Designing a minibinder for a Pseudonocardia DUF3558 domain-containing protein

Target sequence: MTHQRGLSAILLLGALTLAGCASTTAGTPTVQEAQEQAASRLPGADAGPPIDGCALLSAAEVSDLIGANDGGRPSGISTAGGGCMWENQTTYHSVTVEVGNPGSAPGGVLPKWDPMLGEERKVGTDMRDINGGIEFAAGDRDCMVQVSTTDAAADRASGLALVEKVRQRVG

Starting design, a 79-residue minibinder: NKKEEEEEKEFDLILEQAIKVYRQIYPEASYEEAKAIILEKVNKAYPKSKLMSRIKFLQMILFAYRPERAKKKAKERKQ

The predicted pose of the binder on its target:
Amino acid sequence: MTHQRGLSAILLLGALTLAGCASTTAGTPTVQEAQEQAASRLPGADAGPPIDGCALLSAAEVSDLIGANDGGRPSGISTAGGGCMWENQTTYHSVTVEVGNPGSAPGGVLPKWDPMLGEERKVGTDMRDINGGIEFAAGDRDCMVQVSTTDAAADRASGLALVEKVRQRVG
Amino acid sequence: NKKEEEEEKEFDLILEQAIKVYRQIYPEASYEEAKAIILEKVNKAYPKSKLMSRIKFLQMILFAYRPERAKKKAKERKQ
């Protein structure tokens, strides 16, 4: 009888990871890596580069709102805008930001309300509720933010603070 | 259970809205092609076991598609 079981364990740790590939992946790509790869494959050249939605808020800003989180998952939709959703994978609390293309809110005026989203509800001056988040203009871009925890009043206050930050950063 | 069933219905409703908007931007896409593209984005973000996370992500991308629709319609009218 030979010591074949010990050799199998060693091979799993070392040999397979070195068999022709120096970059060893411990698991599947992160969701963020997969989203970036999908976005790079999107068809068509657009009028300008997309905004990196996941760079609109710092890691500290997001963690102050929802704690430890996944680092953000880009929306990958807007051709010259961008968005991101961060989630605390333990609590399922989340932060969402989406910045639309230039011209999506001409003159800082939000587009006509889409009734398929339900009844329009104002949130202060020139802002409105969108599925519990806040829709607003940043320059000529139609944008939204949403903080989602278990405290709706705090979420609304946090969302209003994020509106100010996004307006400053998108400008 | 009823909560899970209602969340599945909410996801399906938002998905249908997203498919409709997608096909207004890309009228050459079939219903099945649009659905597959949208679900691919949602599936890459969150597994099916995280239904509420998937709903929130889908709401974000539905929001993102609406400005694209308006931009395309404006270009068509200036032709």
């Amino acid at each position: 009888m030979t010591h074949q079981r010990g050799l199998s364990a060693i091979l799993l740790l070392g040999a397979l990871t070195l068999a022709g590939c120096a970059s060893t992946t411990a698991g599947t790509p992160t969701v963020q890596e997969a989203q970036e790869q999908a976005a790079s494959r999107l068809p068509g050249a657009d009028a300008g580069p997309p905004i990196d939605g996941c760079a609109l808020l710092s890691a500290a800003e997001v963690s102050d709102l929802i704690g430890a989180n996944d680092g953000g998952r880009p929306s990958g939709i807007s051709t010259a805008g961008g968005g991101c959703m961060w989630e605390n994978q333990t609590t399922y609390h989340s932060v969402t930001v989406e910045v639309g293309n230039p011209g999506s809110a001409p003159g800082g005026v939000l587009p006509k309300w889409d009734p398929m989203l339900g009844e329009e509800r104002k949130v202060g001056t020139d802002m409105r509720d969108i599925n519990g988040g806040i829709e607003f203009a940043a320059g000529d871009r139609d944008c939204m933010v949403q903080v989602s925890t278990t405290d709706a009043a705090a979420d609304r206050a946090s969302g209003l603070a994020l509106v100010e930050k996004v307006r400053q950063r998108v400008g | 259970n009823k909560k899970e069933e209602e969340e599945e219905k909410e996801f399906d409703l938002i998905l249908e809205q997203a498919i409709k908007v997608y096909r207004q931007i890309y009228p050459e896409a079939s219903y099945e092609e649009a659905k597959a593209i949208i679900l691919e984005k949602v599936n890459k973000a969150y597994p099916k076991s995280k239904l509420m996370s998937r709903i929130k992500f889908l709401q974000m991308i539905l929001f993102a598609y609406r400005p694209e629709r308006a931009k395309k319609k404006a270009k068509e009218r200036k032709q």

The site is a set of target strands bearing Met85, Glu87, Thr96, Glu98, Asp142 and Met144, bordered by loops and the helical residues Met116 and Leu117. The binder lays its third helix across these strands, with further contacts from its other helices and a loop. All structures and binding outcomes here are predictions from modeling, not measurements.

Round 1. What does P67Q, in the binder's third helix, do to the starting design?

Prediction: It is predicted to boost binding greatly. Pro67 only rests against target Ser104. Gln67 touches target Gly100 and hydrogen bonds with Ser104, Asp142 and the Asn101 backbone. Glutamine supplies donors and acceptors that proline lacks, which probably suits this polar patch. This variant becomes the working design.

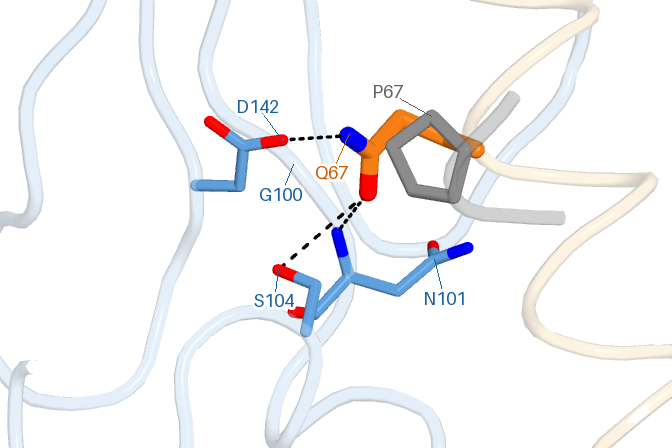
P67Q beside target Gly100, Asn101, Ser104 and Asp142, with the old side chain gray, the new one orange and target residues blue. Each close-up shows one of several predicted models, with close polar atoms joined by dashes; a bond that most other predictions lack is treated as absent in the text.

Round 2. How does F63M, one turn earlier, fare?

Prediction: Predicted affinity falls sharply. Phe63 lies against target Glu98, Asp142, Cys143 and Met144. Met63 retains only Met144 of these, meeting Ile130, Asn131 and Gln146 as the binder docks differently. A flexible chain may be a poor substitute for the flat ring, and Phe63 stays.

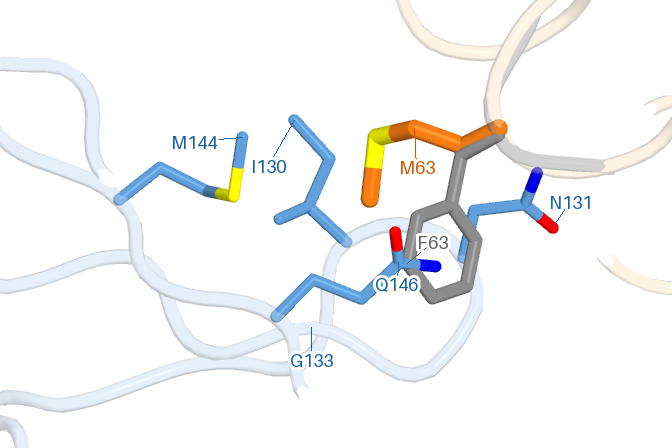
F63M with target Ile130, Asn131, Met144 and Gln146.

Round 3. What follows from R66K, on the same helix?

Prediction: Predicted affinity is essentially unchanged. Arg66 forms a salt bridge with target Asp114 and touches Leu117. With the binder slightly displaced, Lys66 pairs with target Glu135 and touches Ile130, but nears the like-charged Arg128. One ion pair seems to replace another, and the working design keeps arginine.

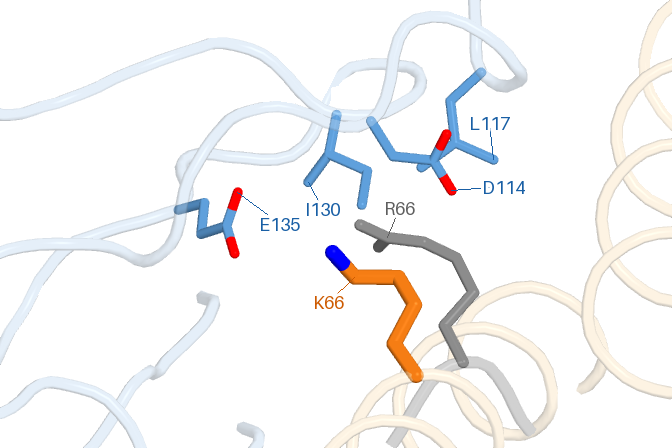
R66K among target Asp114, Leu117, Ile130 and Glu135.

Round 4. What happens with F63E?

Prediction: The substitution is predicted to diminish binding. The binder adopts another orientation, with Glu63 touching target Asn131 and Gln146 and hydrogen bonding to Ser148. These contacts apparently cannot replace the ring's fit between target Glu98 and Met144, so it is dropped.

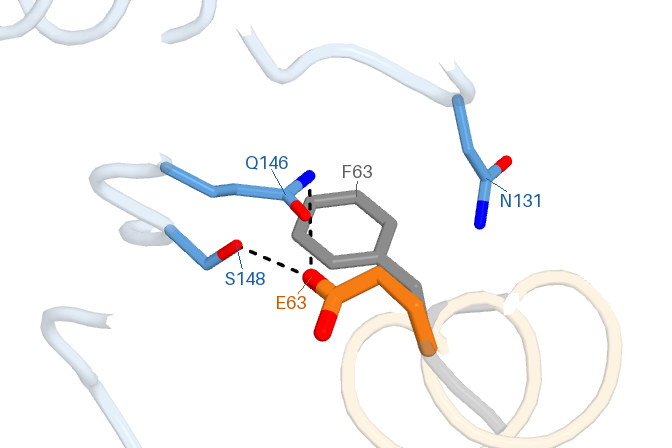
F63E near target Asn131, Gln146 and Ser148.

Round 5. And F63E/R69K, both in the third helix?

Prediction: Predicted affinity drops steeply, and the pair is discarded. The working design has Phe63 on the strands and Arg69 in a salt bridge with target Asp114. The variant cannot be placed reliably, so its contacts are unknown. It fares worse than F63E alone, hinting that lysine does not stand in for Arg69, at least in this combination.

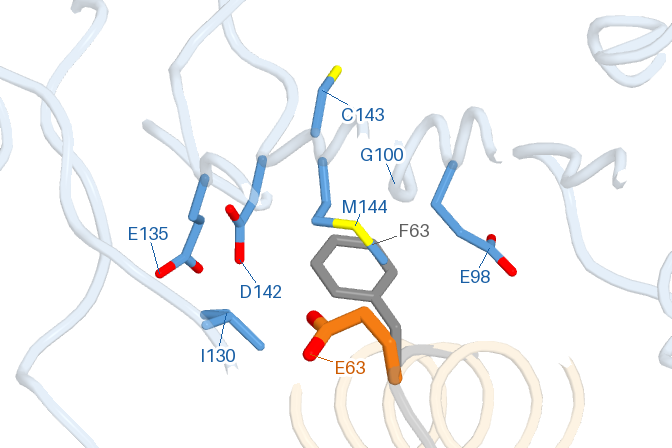
F63E, overlaid on the earlier design's pose, with target Glu98, Asp142, Cys143 and Met144.

Round 6. What is the effect of Q59L/A64I in that helix?

Prediction: Computed binding holds about level. Gln59 grazes target Asn131 and Gln146, whereas Leu59 settles against Asn131. Ile64 keeps alanine's contact with target Ile77 and adds Ser78 and Glu98. Binder Tyr46 and Phe57 each lose some contacts, perhaps offsetting the added hydrophobic bulk. Neither substitution is kept.

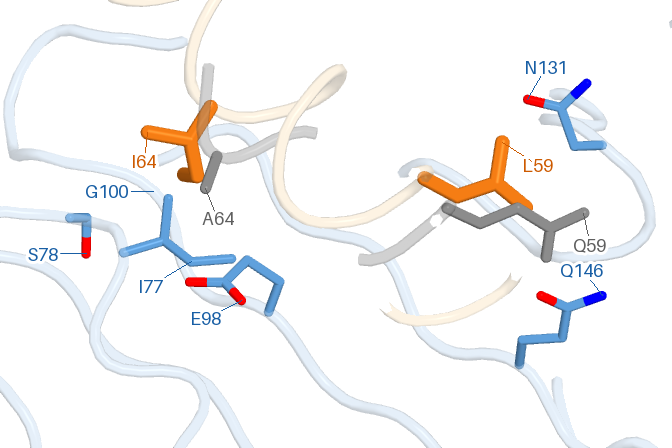
Q59L/A64I with target Ile77, Ser78, Glu98, Asn131 and Gln146.

Round 7. How does F63L compare with the working design?

Prediction: It is predicted to diminish binding severely and is set aside. The binder slips, and Leu63 touches target Met144 and Gln146 but loses Glu98, Asp142 and Cys143. Hydrophobicity alone seems insufficient here.

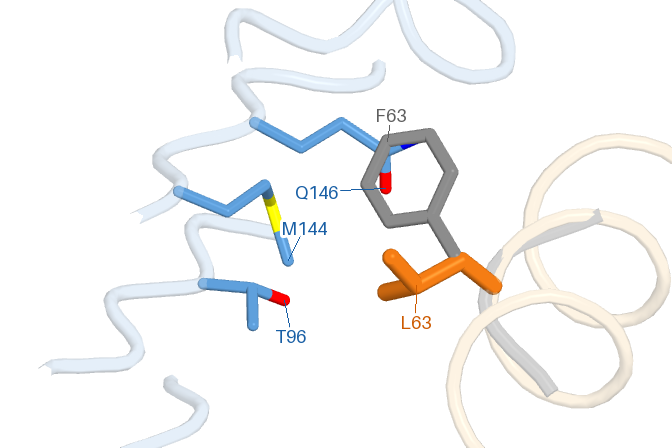
F63L beside target Thr96, Met144 and Gln146.

Round 8. What does R69L do?

Prediction: Predicted affinity falls. Uncharged Leu69 cannot keep the salt bridge to target Asp114 and finds no lasting partner, while the binder moves somewhat. This lone substitution suggests that the ion pair matters, and Arg69 remains.

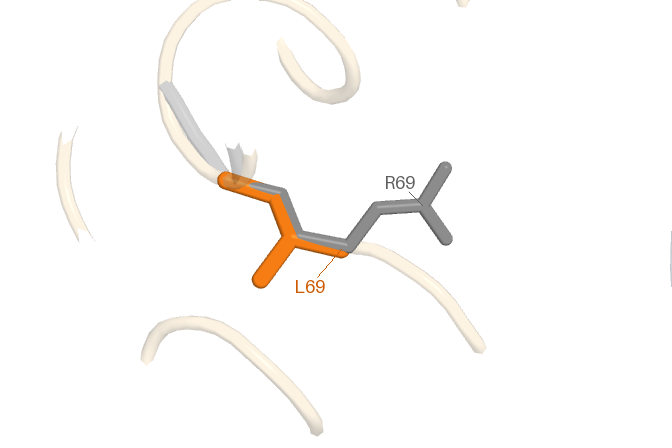
R69L, with no target residue near enough to draw.

Round 9. What comes of M60Y/E68H, also in the third helix?

Prediction: Modeled binding stays much the same, and the pair is not adopted. Met60 nestles among target Ser75, Gly83, Cys84, Met85, Thr96 and Glu98. In a new docking arrangement, Tyr60 instead meets target Leu117, Ile130 and Asn131, hydrogen bonding to the Leu117 backbone. His68 loses glutamate's contact with target Thr79. The result therefore does not show that tyrosine fits methionine's niche.

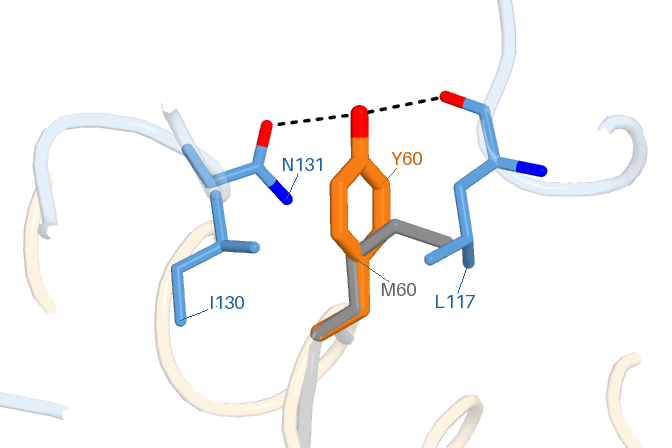
M60Y with target Leu117, Ile130 and Asn131.

Round 10. How does Q67L/R69N fare?

Prediction: The pair is predicted to diminish binding markedly and is dropped. Leu67 touches target Asp142 but cannot reproduce glutamine's hydrogen bonds, and Asn69 loses the salt bridge to target Asp114. The binder also moves. Both losses plausibly contribute, though their shares cannot be separated.

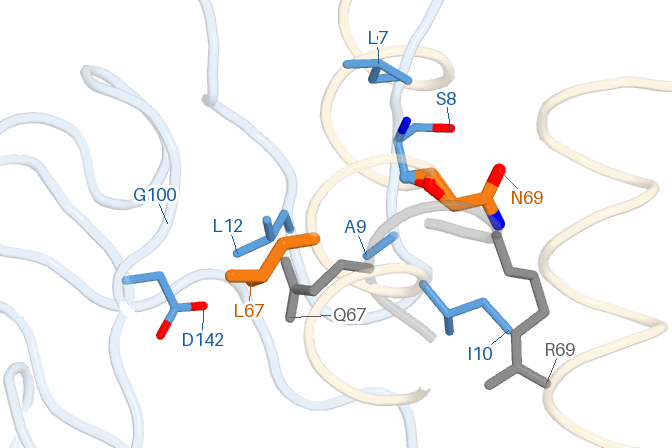
Q67L/R69N with target residues including Gly100 and Asp142.

Round 11. What about F63I?

Prediction: Predicted affinity falls a long way, so Phe63 is retained. The binder reorients, bringing Ile63 against target Ile130, Asn131, Met144 and Gln146, with a backbone hydrogen bond to Gln146. Like methionine, glutamate and leucine, it leaves target Glu98, Asp142 and Cys143, suggesting that the ring's shape holds the helix in place.

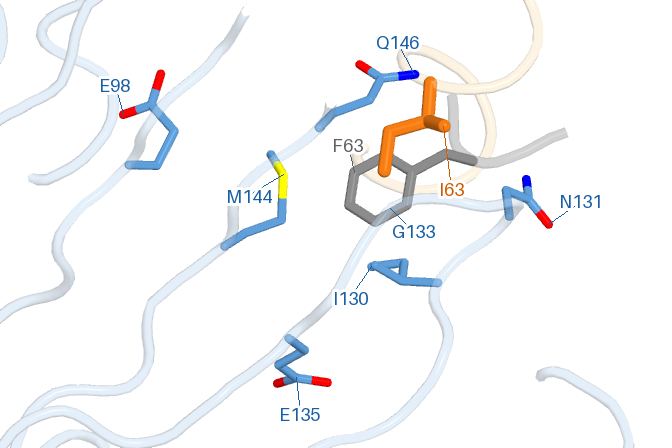
F63I among target Ile130, Asn131, Met144 and Gln146.

Round 12. What does the charge reversal K41D do in the second helix?

Prediction: No real change in affinity is predicted. Binder Lys41 leans on target Ile77. After a small rearrangement, Asp41 hydrogen bonds to target Gln37, touches Ala38 and forms a salt bridge with the target's own Arg41. New polar contacts evidently need not bring a net gain, and the substitution is left behind.

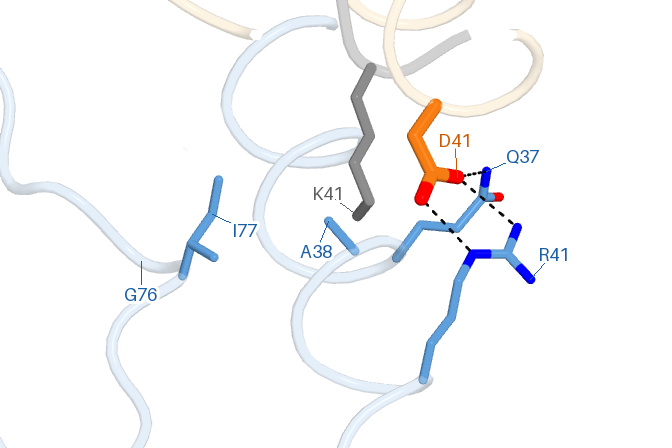
K41D with target Gln37, Ala38, Arg41 and Ile77.

Round 13. What follows from K75R, near the end of the third helix?

Prediction: Predicted affinity rises, and K75R joins the working design. Lys75 has no persistent partner, and Arg75 only brushes target Ala39 and Asp46. Elsewhere, binder Ile14 and Gln59 gain contacts with target Asn131, while binder Arg66 loses its salt bridge to Asp114. The contacts do not clearly explain the improvement.

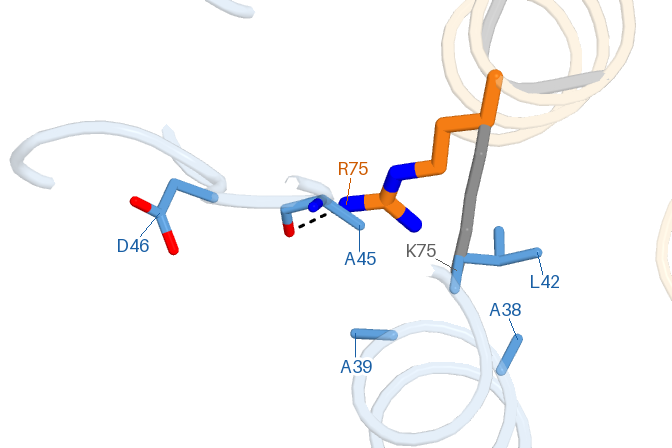
K75R near target Ala39 and Asp46.

Round 14. How does R69Y fare?

Prediction: It is predicted to diminish binding and is not kept. Tyr69 gives up the salt bridge to target Asp114 without finding a stable replacement, and the binder moves a little. As with leucine, the missing positive charge is the likely cause.

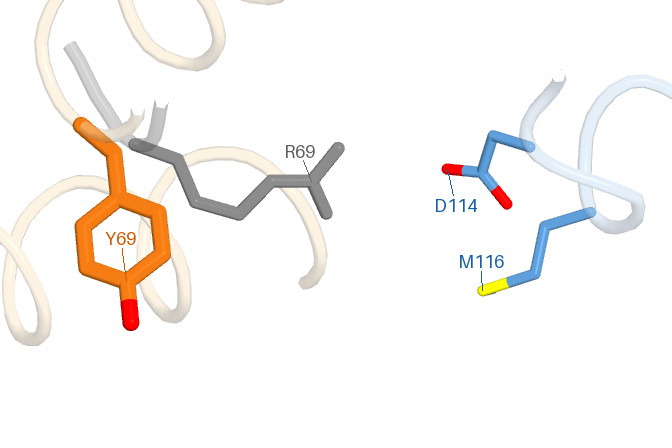
R69Y beside target Asp114 and Met116.

Round 15. What happens with M52Q/K56P, early in the third helix?

Prediction: The pair is predicted to boost binding, and both enter the working design. Met52 has no regular contact, whereas Gln52 rests against target Tyr92. Pro56 keeps lysine's contact with target Met85 but not Gln146. As the binder resettles, its Gln59 gains hydrogen bonds to target Asn131 and the Ile130 backbone. Proline is often tolerated near a helix's start and may adjust its seating, but neither substitution can be credited alone.

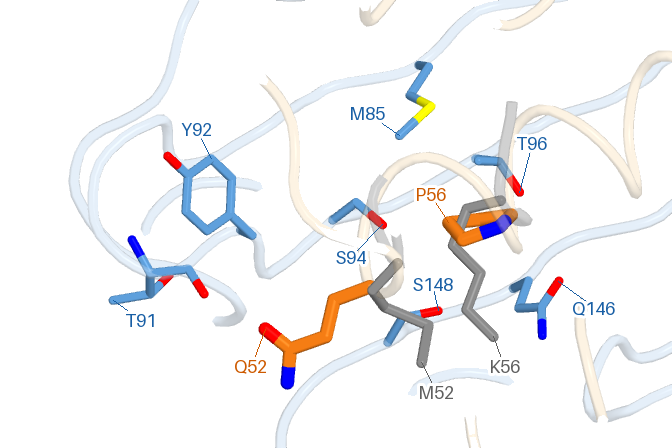
M52Q/K56P with target Met85, Tyr92 and Gln146.

Round 16. What does K50H/M60Q do, spanning the third helix and the loop before it?

Prediction: Predicted affinity hardly moves, and neither is carried forward. His50 touches target Tyr92 just as lysine does. Gln60 gives up methionine's contacts with target Ser75, Gly83 and Met85, but stays against Thr96 and hydrogen bonds to Glu98 and the Cys84 backbone. Polar bonds may compensate for lost packing in this partly polar niche.

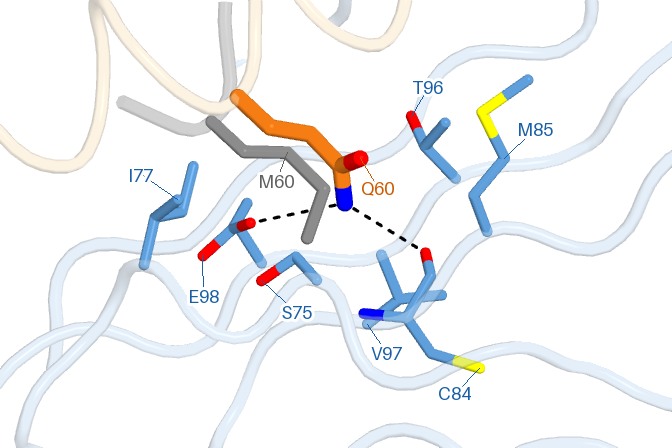
M60Q among target Cys84, Met85, Thr96 and Glu98.

Round 17. What is the effect of Y46A, in that loop?

Prediction: Modeled binding is about the same. Tyr46 covers target Met85 and Glu87, while Ala46 merely skims target Arg73. The ring appears dispensable despite its contacts, but removing it brings no predicted gain, so it stays.

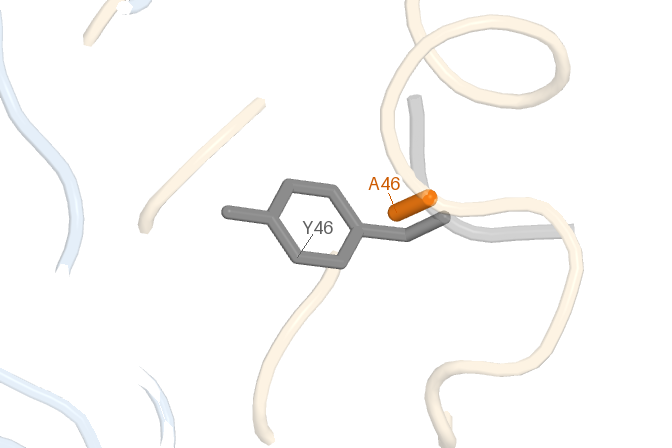
Y46A, with no target residue close enough to appear.

The best design overall comes from round 15. It carries M52Q/K56P/P67Q/K75R, has a confidently modeled interface, and is predicted to bind far better than the starting design.

Final sequence: NKKEEEEEKEFDLILEQAIKVYRQIYPEASYEEAKAIILEKVNKAYPKSKLQSRIPFLQMILFAYRQERAKKKARERKQ

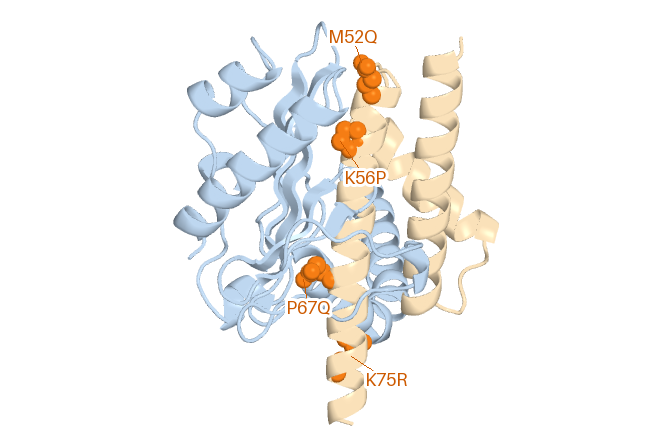
The final complex, with the target pale blue, the binder pale orange and side chains that differ from the start as orange spheres.

For this target, the predictions favor an interface carried by binder positions 63, 67 and 69. They favor phenylalanine at 63, against target Glu98, Asp142, Cys143 and Met144, although other aromatics are untested. At 67 they favor glutamine, hydrogen bonding to target Asp142 and the Asn101 backbone, and at 69, arginine paired with target Asp114. Smaller predicted gains come from Arg75 and from Gln52 with Pro56, near target Tyr92 and Met85.

Binder positions 41, 46 and 66 look more tolerant, as do 50, 59, 60, 64 and 68 within the pairs tried. The predictions argue against aliphatic or acidic side chains at 63, against proline or other residues without side-chain hydrogen bonding at 67, and against uncharged residues at 69.